# A Nanobody Against the C-Terminal Domain of an RNA Polymerase Alpha Subunit

The target is an RNA polymerase alpha subunit C-terminal domain-containing protein from the Rhizobium/Agrobacterium group. In bacteria, this domain helps polymerase engage promoters by contacting DNA and regulatory proteins. The binder is a nanobody, a single antibody domain that reaches its target mainly through three loops, CDR1 to CDR3.

Structures and binding effects alike are computed, not measured, however plausible they look.

Target sequence: MCALNDRPNDRIEFSSLPPRLISVLSRQGISDLSVLAAMDDRQILLLDNIGHDYLQLIKAELARGRGKSVRKQ

Starting nanobody sequence: QVQLVESGGGLVQAGDSLRVSCAGSGFSLDFLNVGWFRQAPGKEREFVASIHIIGIINYADSVRGRFTISRDNAESMMYLQMNSLKPEDTAVYYCAASKFYKRGPPRPENVNYWGQGTQVTVSS

Predicted complex (target, then binder):
Amino acid sequence: MCALNDRPNDRIEFSSLPPRLISVLSRQGISDLSVLAAMDDRQILLLDNIGHDYLQLIKAELARGRGKSVRKQ
Amino acid sequence: QVQLVESGGGLVQAGDSLRVSCAGSGFSLDFLNVGWFRQAPGKEREFVASIHIIGIINYADSVRGRFTISRDNAESMMYLQMNSLKPEDTAVYYCAASKFYKRGPPRPENVNYWGQGTQVTVSS
């Protein structure tokens, strides 16, 4: 696995997101929380099958993670 | 619906530079992974360069250091600046856009929108 894909604590399957949301994100190639952390709300809402309820769950998980410290930019 | 149109191809000599452009319409390109592929006669379409929606840029090893991909979201344009061109770079260059957000070089099967292609020919 490449270095970016070798971060298990960044992987969405190890998150507290519901399994259905993990599946929706994985089908679009999103497997890392850091990808979501770099997107703004508008970009997340444009993902297929992502509405405001799923957006709220994603934001809560990113906030709980504290650890990615992804700079806003 | 997304439409992609390439321009700027042509015939050049080895060592020359050339810039190819891709104009997008029907969708903002900053909501898509965008990139360039190329196809030489008798070969498979191969990855050249990409910009991920979150800003990560990838290059094929054969072009790294010589080619630069960029985008202008306000004008819905994407560019490939090709320096130090070699005969091996001769190909039809296709711009591509994808809603598949995996990091790393995209595969052709994950591309949602292709341009018609622009021919780049590099003479010895």
């Amino acid at each position: 696995m490449c270095a970016l894909n070798d971060r298990p604590n960044d992987r969405i399957e190890f998150s507290s997101l519901p399994p259905r949301l993990i599946s929706v994100l994985s089908r679009q190639g999103i497997s890392d929380l850091s990808v979501l952390a770099a997107m703004d709300d508008r970009q997340i809402l444009l993902l297929d099958n992502i509405g405001h309820d799923y957006l709220q769950l994603i934001k809560a998980e990113l906030a709980r993670g504290r650890g990615k410290s992804v700079r806003k930019q | 619906q997304v439409q992609l149109v390439e321009s700027g191809g042509g015939l050049v000599q080895a060592g020359d530079s050339l810039r190819v452009s891709c104009a997008g319409s029907g969708f903002s390109l900053d909501f898509l992974n965008v990139g360039w592929f190329r196809q030489a006669p008798g070969k498979e379409r191969e990855f050249v360069a990409s910009i991920h929606i979150i800003g990560i840029i990838n290059y094929a090893d054969s072009v790294r250091g010589r080619f630069t991909i960029s985008r202008d979201n306000a004008e819905s344009m994407m560019y490939l600046q090709m320096n130090s061109l070699k005969p091996e770079d001769t190909a039809v260059y296709y711009c591509a856009a994808s809603k598949f957000y995996k990091r790393g070089p995209p595969r052709p099967e994950n591309v949602n929108y292709w341009g018609q292609g622009t021919q780049v020919t590099v003479s010895s």

Residues are numbered sequentially along each chain, not by an antibody scheme. The site on the target combines helix residues (Ser26, Arg27, Gln28, Ser34, Val35, Ala38, Arg42, Gln43, Leu46) with loop residues (Gly29, Ile30, Asp32, Met39, Leu47, Asp48). It offers greasy patches around Val35, Met39 and Leu46, bordered by polar groups and by charges of both signs. The starting nanobody is the first current lead.

## 1. p.Ile54Thr + p.Phe100Tyr

In CDR2, binder Ile54 lies against target Val35 and Ala38. In CDR3, binder Phe100 covers target Gln28 and Gly29. The step makes both side chains more polar.

Predicted affinity decreases sharply, and the current lead stays. The model no longer places the binder reliably, so no new contacts can be read and the cause remains open.

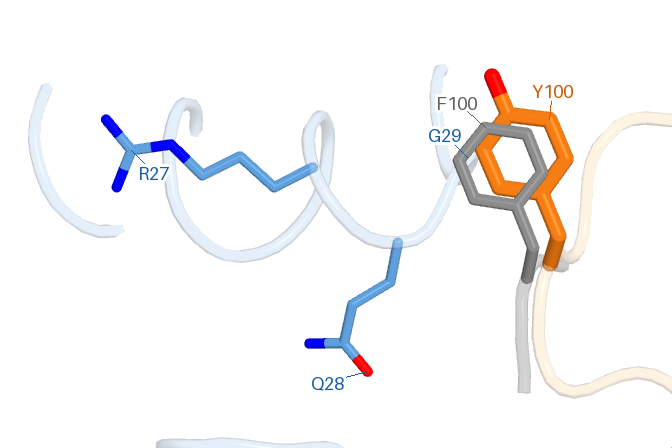
Close-up of p.Phe100Tyr near target Arg27, Gln28 and Gly29, with the old side chain gray, the new one orange and target residues blue. In every panel, a dashed line is a polar contact in that particular model; the description keeps to bonds found in a majority of the models.

## 2. p.Ile53Leu

Binder Ile53, in CDR2, rests on target Gln43. The substitution keeps the side chain's size and greasiness but moves its branch point.

Predicted affinity is lower, so Ile53 is retained. Leu53 touches target Met39 instead of Gln43. The changed branching may fit less well, though the contacts alone do not settle it.

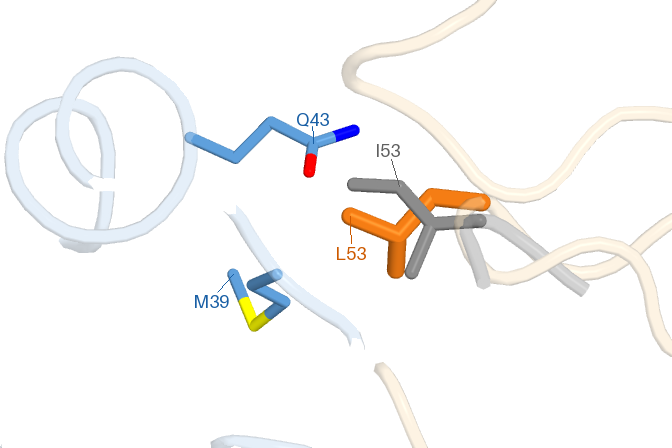
Close-up of p.Ile53Leu with target Met39 and Gln43.

## 3. p.Phe100Thr + p.Lys102Gln

Both substitutions fall in CDR3. Binder Phe100 covers target Gln28 and Gly29, while Lys102 pairs backbone to backbone with Gly29 and also lies against it.

This pair is rejected: predicted affinity falls steeply, and the modelled binding arrangement is lost. Thr100 is small and lacks an aromatic ring, which may leave Gln28 and Gly29 poorly covered, but the share owed to Gln102 is unknown.

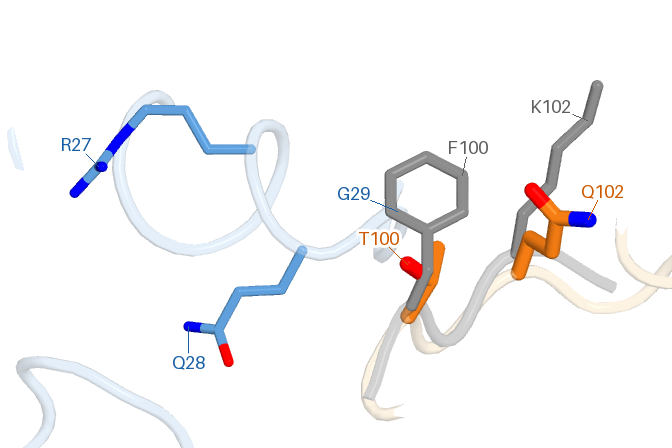
Close-up of p.Phe100Thr + p.Lys102Gln, laid onto the earlier design's pose, with target Arg27, Gln28 and Gly29.

## 4. p.Lys102Ser + p.Arg103Glu

Lys102 of the binder again contributes its backbone hydrogen bond and packing at target Gly29. Its neighbor Arg103 hydrogen-bonds to target Ser34 and lies along Val35. The step removes one positive charge and reverses another.

Predicted affinity is essentially unchanged, and the current lead is kept. Ser102 preserves the backbone hydrogen bond, as expected of a contact that does not rely on the side chain. Glu103 still touches Val35 but sits near target Asp32, a like charge.

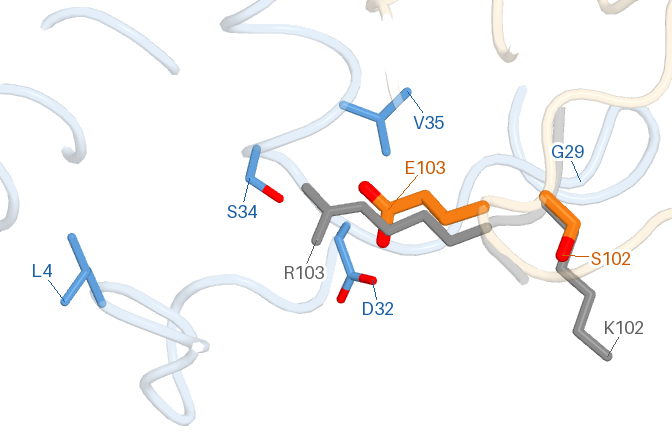
Close-up of p.Lys102Ser + p.Arg103Glu with target Leu4, Gly29, Asp32, Ser34 and Val35.

## 5. p.Ile54Thr + p.Arg103Glu

Here the charge reversal at binder Arg103, which contacts target Ser34 and Val35, is joined to the polar substitution at binder Ile54, which lies against Val35 and Ala38.

No meaningful change in predicted affinity follows, and the current lead stands. Thr54 keeps Val35 but loses Ala38, and Glu103 again sits near Asp32. Elsewhere, binder Ile53 and Tyr101 both gain contact with target Met39, which may offset those losses.

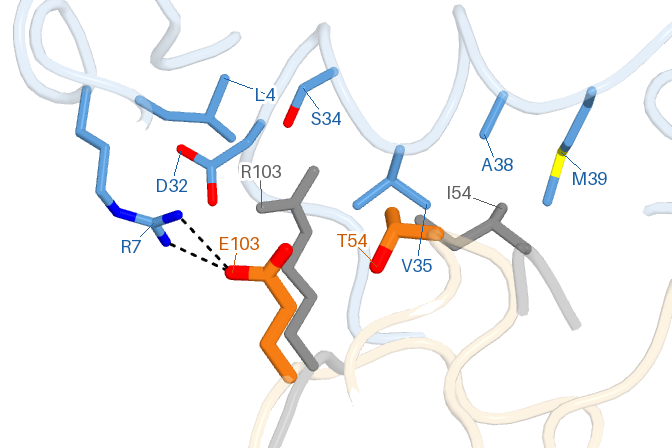
Close-up of p.Ile54Thr + p.Arg103Glu with target Leu4, Arg7, Asp32, Ser34, Val35, Ala38 and Met39.

## 6. p.Phe31Met + p.Ile54Thr + p.Phe100Tyr

The pair from step 1 returns with a CDR1 substitution. Binder Phe31 packs against target Arg42, Gln43 and Leu46; Ile54 and Phe100 hold the contacts described in step 1.

Predicted affinity is higher, and all three substitutions enter the current lead. Met31 touches Met39, Gln43 and Leu46, Thr54 keeps Val35 and Ala38, and Tyr100 keeps Gln28 and Gly29. Binder His52 also gains Val35. Since step 1 lacked only p.Phe31Met, that substitution makes the difference in this background, perhaps because methionine's flexible chain adapts better to the greasy surface.

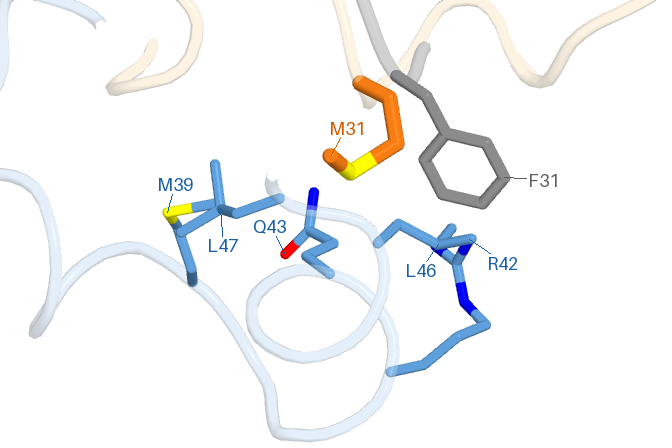
Close-up of p.Phe31Met with target Met39, Arg42, Gln43, Leu46 and Leu47.

## 7. p.Tyr100His + p.Lys102Tyr

Binder Tyr100 now covers target Gln28 and Gly29, and Lys102 makes its backbone hydrogen bond with Gly29. The step puts a smaller ring at 100 and a larger, uncharged one at 102.

Predicted affinity drops severely, leaving the current lead in place. With no dependable placement of the binder, the contacts cannot say which substitution is responsible.

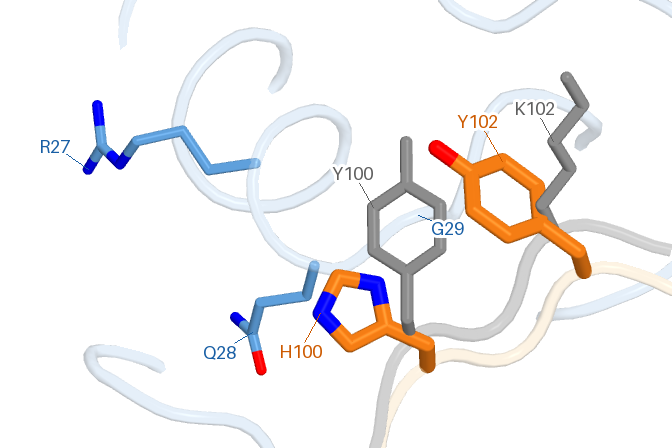
Close-up of p.Tyr100His + p.Lys102Tyr with target Arg27, Gln28 and Gly29.

## 8. p.Leu29Phe

Binder Leu29 belongs to CDR1 but has no steady contact with the target. The substitution replaces it with a bulkier aromatic residue.

Predicted affinity increases, and Phe29 joins the current lead. It makes no steady target contact either, while neighboring Met31 loses Met39. The contacts therefore do not explain the gain; an indirect effect on the loop is possible.

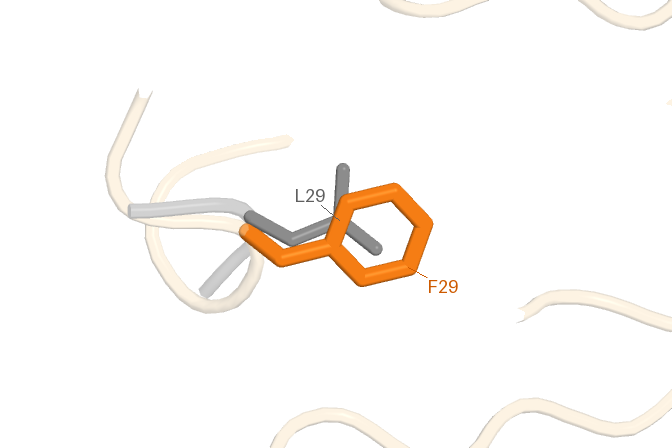
Close-up of p.Leu29Phe, with no target residue close enough to be drawn.

## 9. p.Lys99Leu + p.Lys102Phe

Binder Lys99, in CDR3, forms a salt bridge with target Asp48. Lys102 supplies the backbone hydrogen bond to Gly29. Both lysines give way to greasy residues.

The result is a much lower predicted affinity, and neither substitution is kept. The interface is no longer modelled with confidence. Leucine cannot pair with Asp48's charge, a likely contributor, though Phe102 may matter too.

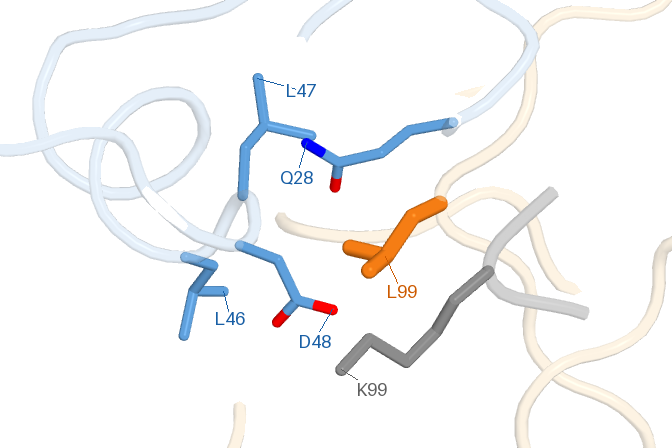
Close-up of p.Lys99Leu with target Gln28, Leu46, Leu47 and Asp48.

## 10. p.Ser28Ile + p.Leu32Tyr

Neither CDR1 residue, binder Ser28 or Leu32, has a steady target contact. One substitution adds a greasy side chain, the other an aromatic ring with a hydroxyl.

Predicted affinity rises, and both become part of the current lead. Ile28 now packs on target Leu46, a plausible hydrophobic gain. Tyr32 still lacks a steady contact, and its share is not isolated.

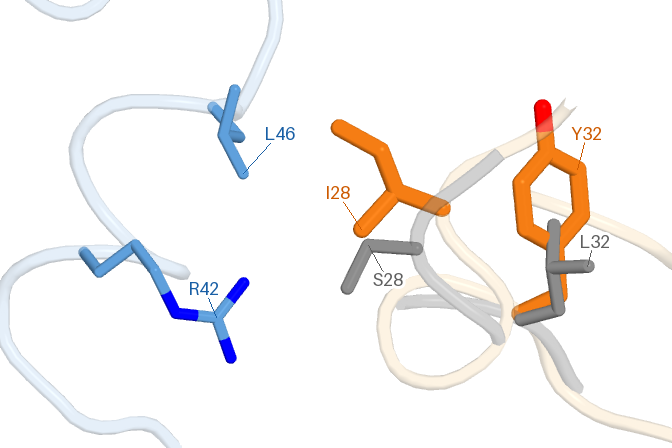
Close-up of p.Ser28Ile + p.Leu32Tyr with target Arg42 and Leu46.

## 11. p.Ile28Leu + p.Tyr100Leu

Binder Ile28 touches target Leu46, and Tyr100 covers Gln28 and Gly29. Leucine replaces both.

Predicted affinity is lower; the current lead keeps Ile28 and Tyr100. Leu28 holds on to Leu46, but Leu100 reaches only Gln28, and Met31 loses Leu47. Losing the aromatic ring at 100 may weaken coverage there, although the two substitutions are not separated.

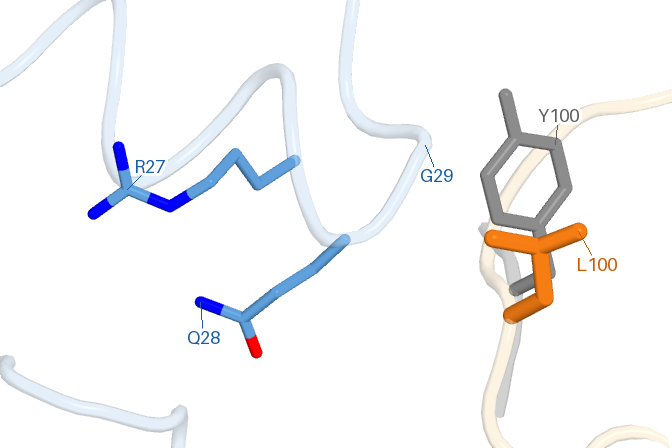
Close-up of p.Tyr100Leu with target Arg27, Gln28 and Gly29.

## 12. p.Asp30Gly + p.Thr54Asn + p.Lys102Arg

Binder Asp30, in CDR1, forms a salt bridge with target Arg42, and its backbone hydrogen-bonds to Gln43. Thr54 lies against Val35 and Ala38; Lys102 pairs through its backbone with Gly29.

Predicted affinity declines steeply, and the current lead is unaltered. No trustworthy contacts remain to compare. Glycine cannot supply the charge that meets Arg42, which may contribute, but three substitutions changed together.

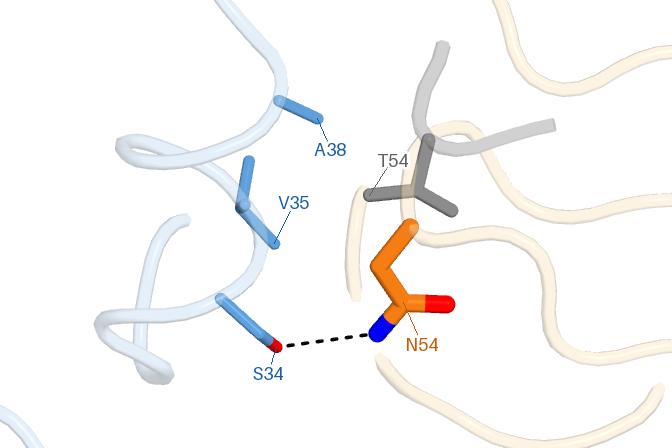
Close-up of p.Thr54Asn with target Ser34, Val35 and Ala38.

## 13. p.Met31Phe + p.Ile53Leu + p.Thr54Tyr

Binder Met31 packs on target Gln43, Leu46 and Leu47, Ile53 on Met39, and Thr54 on Val35 and Ala38. The step restores the original Phe31, repeats Leu53 and places a large ring at 54.

A sharp loss of predicted affinity follows, so all three residues of the current lead remain. The model gives no reliable new arrangement. Tyr54's bulk could crowd the site, but its effect cannot be separated from the others.

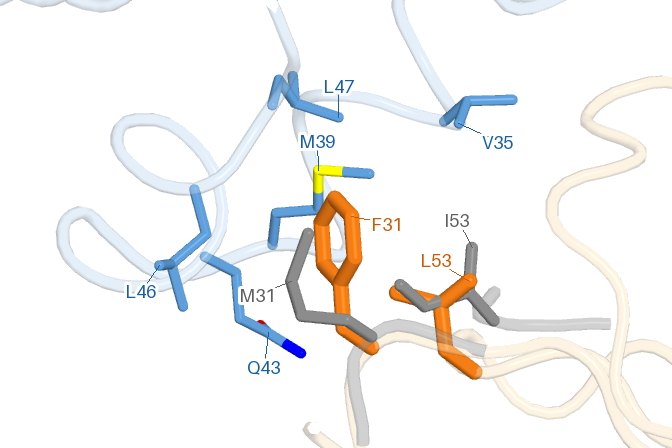
Close-up of p.Met31Phe + p.Ile53Leu, laid onto the earlier design's pose, with target Val35, Met39, Gln43, Leu46 and Leu47.

## 14. p.Ile28Met + p.Tyr100Ile

The same two positions as in step 11 change again: binder Ile28, against target Leu46, and Tyr100, over Gln28 and Gly29.

Predicted affinity decreases, and the current lead holds. Met28 retains Leu46, whereas Ile100 has only a marginal contact with Gln28. As with Leu100, the missing aromatic ring is a reasonable suspect, not an isolated cause.

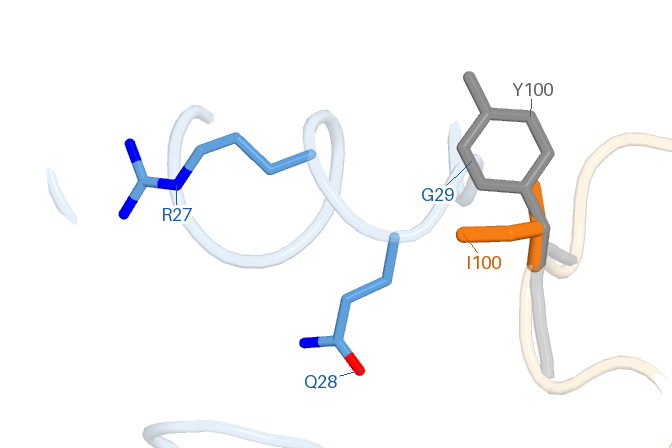
Close-up of p.Tyr100Ile with target Arg27, Gln28 and Gly29.

## 15. p.Tyr101Asn

Binder Tyr101, in CDR3, packs on target Gln28, Ile30, Met39 and Leu47, and its backbone pairs with that of Gln28. Asparagine is smaller, polar and not aromatic.

Predicted affinity is far lower, and Tyr101 stays in the current lead. The modelled interface loses its confidence. Because this substitution stands alone, the loss belongs to it; asparagine probably cannot replace the tyrosine's broad packing.

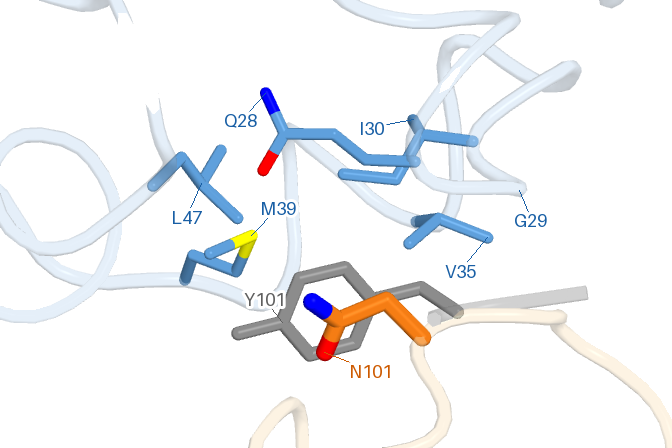
Close-up of p.Tyr101Asn with target Gln28, Gly29, Ile30, Val35, Met39 and Leu47.

## 16. p.Arg103Lys + p.Pro106Leu

In the current lead, binder Arg103 forms salt bridges with target Asp10 and Asp32 and hydrogen-bonds to Ser34. Pro106, also in CDR3, has no steady target contact.

Predicted affinity is higher, and both substitutions are carried forward. Lys103 keeps the Ser34 hydrogen bond and packs on Val35, but the salt bridges are no longer seen. Leu106 remains without a steady contact. The contacts do not account for the gain, nor show which substitution supplies it.

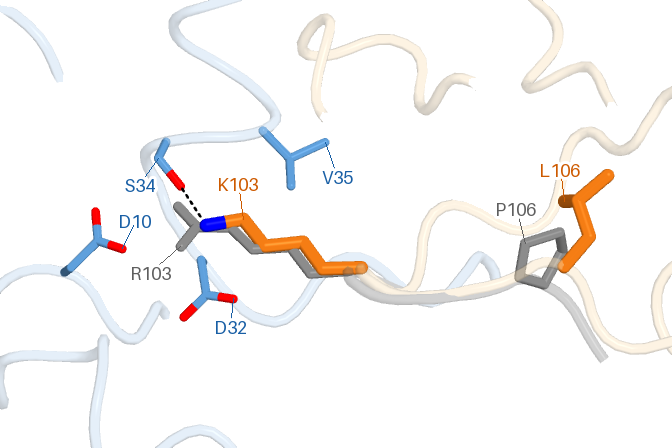
Close-up of p.Arg103Lys + p.Pro106Leu with target Asp10, Asp32, Ser34 and Val35.

## The overall best design

The design from step 16 is the overall best. Its predicted affinity is much higher than that of the starting nanobody, and its interface is modelled with confidence.

Final nanobody sequence: QVQLVESGGGLVQAGDSLRVSCAGSGFIFDMYNVGWFRQAPGKEREFVASIHITGIINYADSVRGRFTISRDNAESMMYLQMNSLKPEDTAVYYCAASKYYKKGPLRPENVNYWGQGTQVTVSS

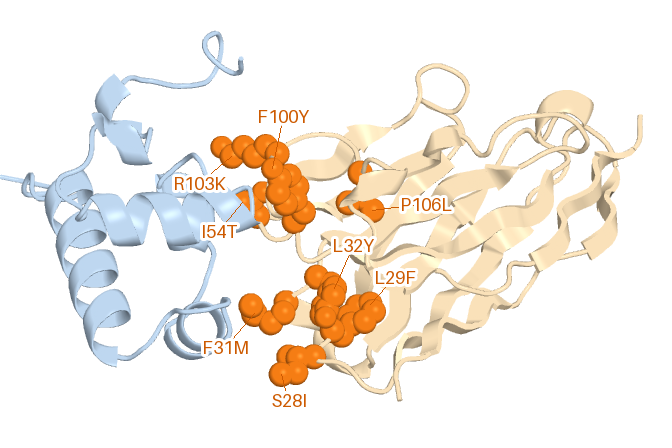
The whole final complex, with the target pale blue, the binder pale orange and side chains that differ from the start as orange spheres.

## What this target wants from a binder

The predictions favor a large aromatic residue at binder position 101, spanning target Gln28, Ile30, Met39 and Leu47; asparagine there is the clearest single substitution to avoid. At 100, tyrosine suits Gln28 and Gly29. Threonine, histidine, leucine and isoleucine all appear in weaker designs, though always with a partner substitution.

Around target Leu46, the predictions favor flexible methionine at 31 and greasy isoleucine at 28. Isoleucine at 53 is preferred to leucine. Threonine at 54 works beside Met31, while asparagine and tyrosine occur only in combinations that fail in the model.

Charge should match the target: Asp30 faces Arg42, and Lys99 faces Asp48. Removing either coincides with a large predicted loss, but never in isolation. Position 102 chiefly offers its backbone to Gly29; serine is tolerated in one pair, so the lysine side chain may not be essential. At 103, lysine is in the best design, yet glutamate was neutral in two earlier pairs, so a positive charge is a preference, not a proven need.

Finally, residues without direct contact still deserve attention. Phe29 improves the prediction alone, while the shares of Tyr32 and Leu106 remain unresolved.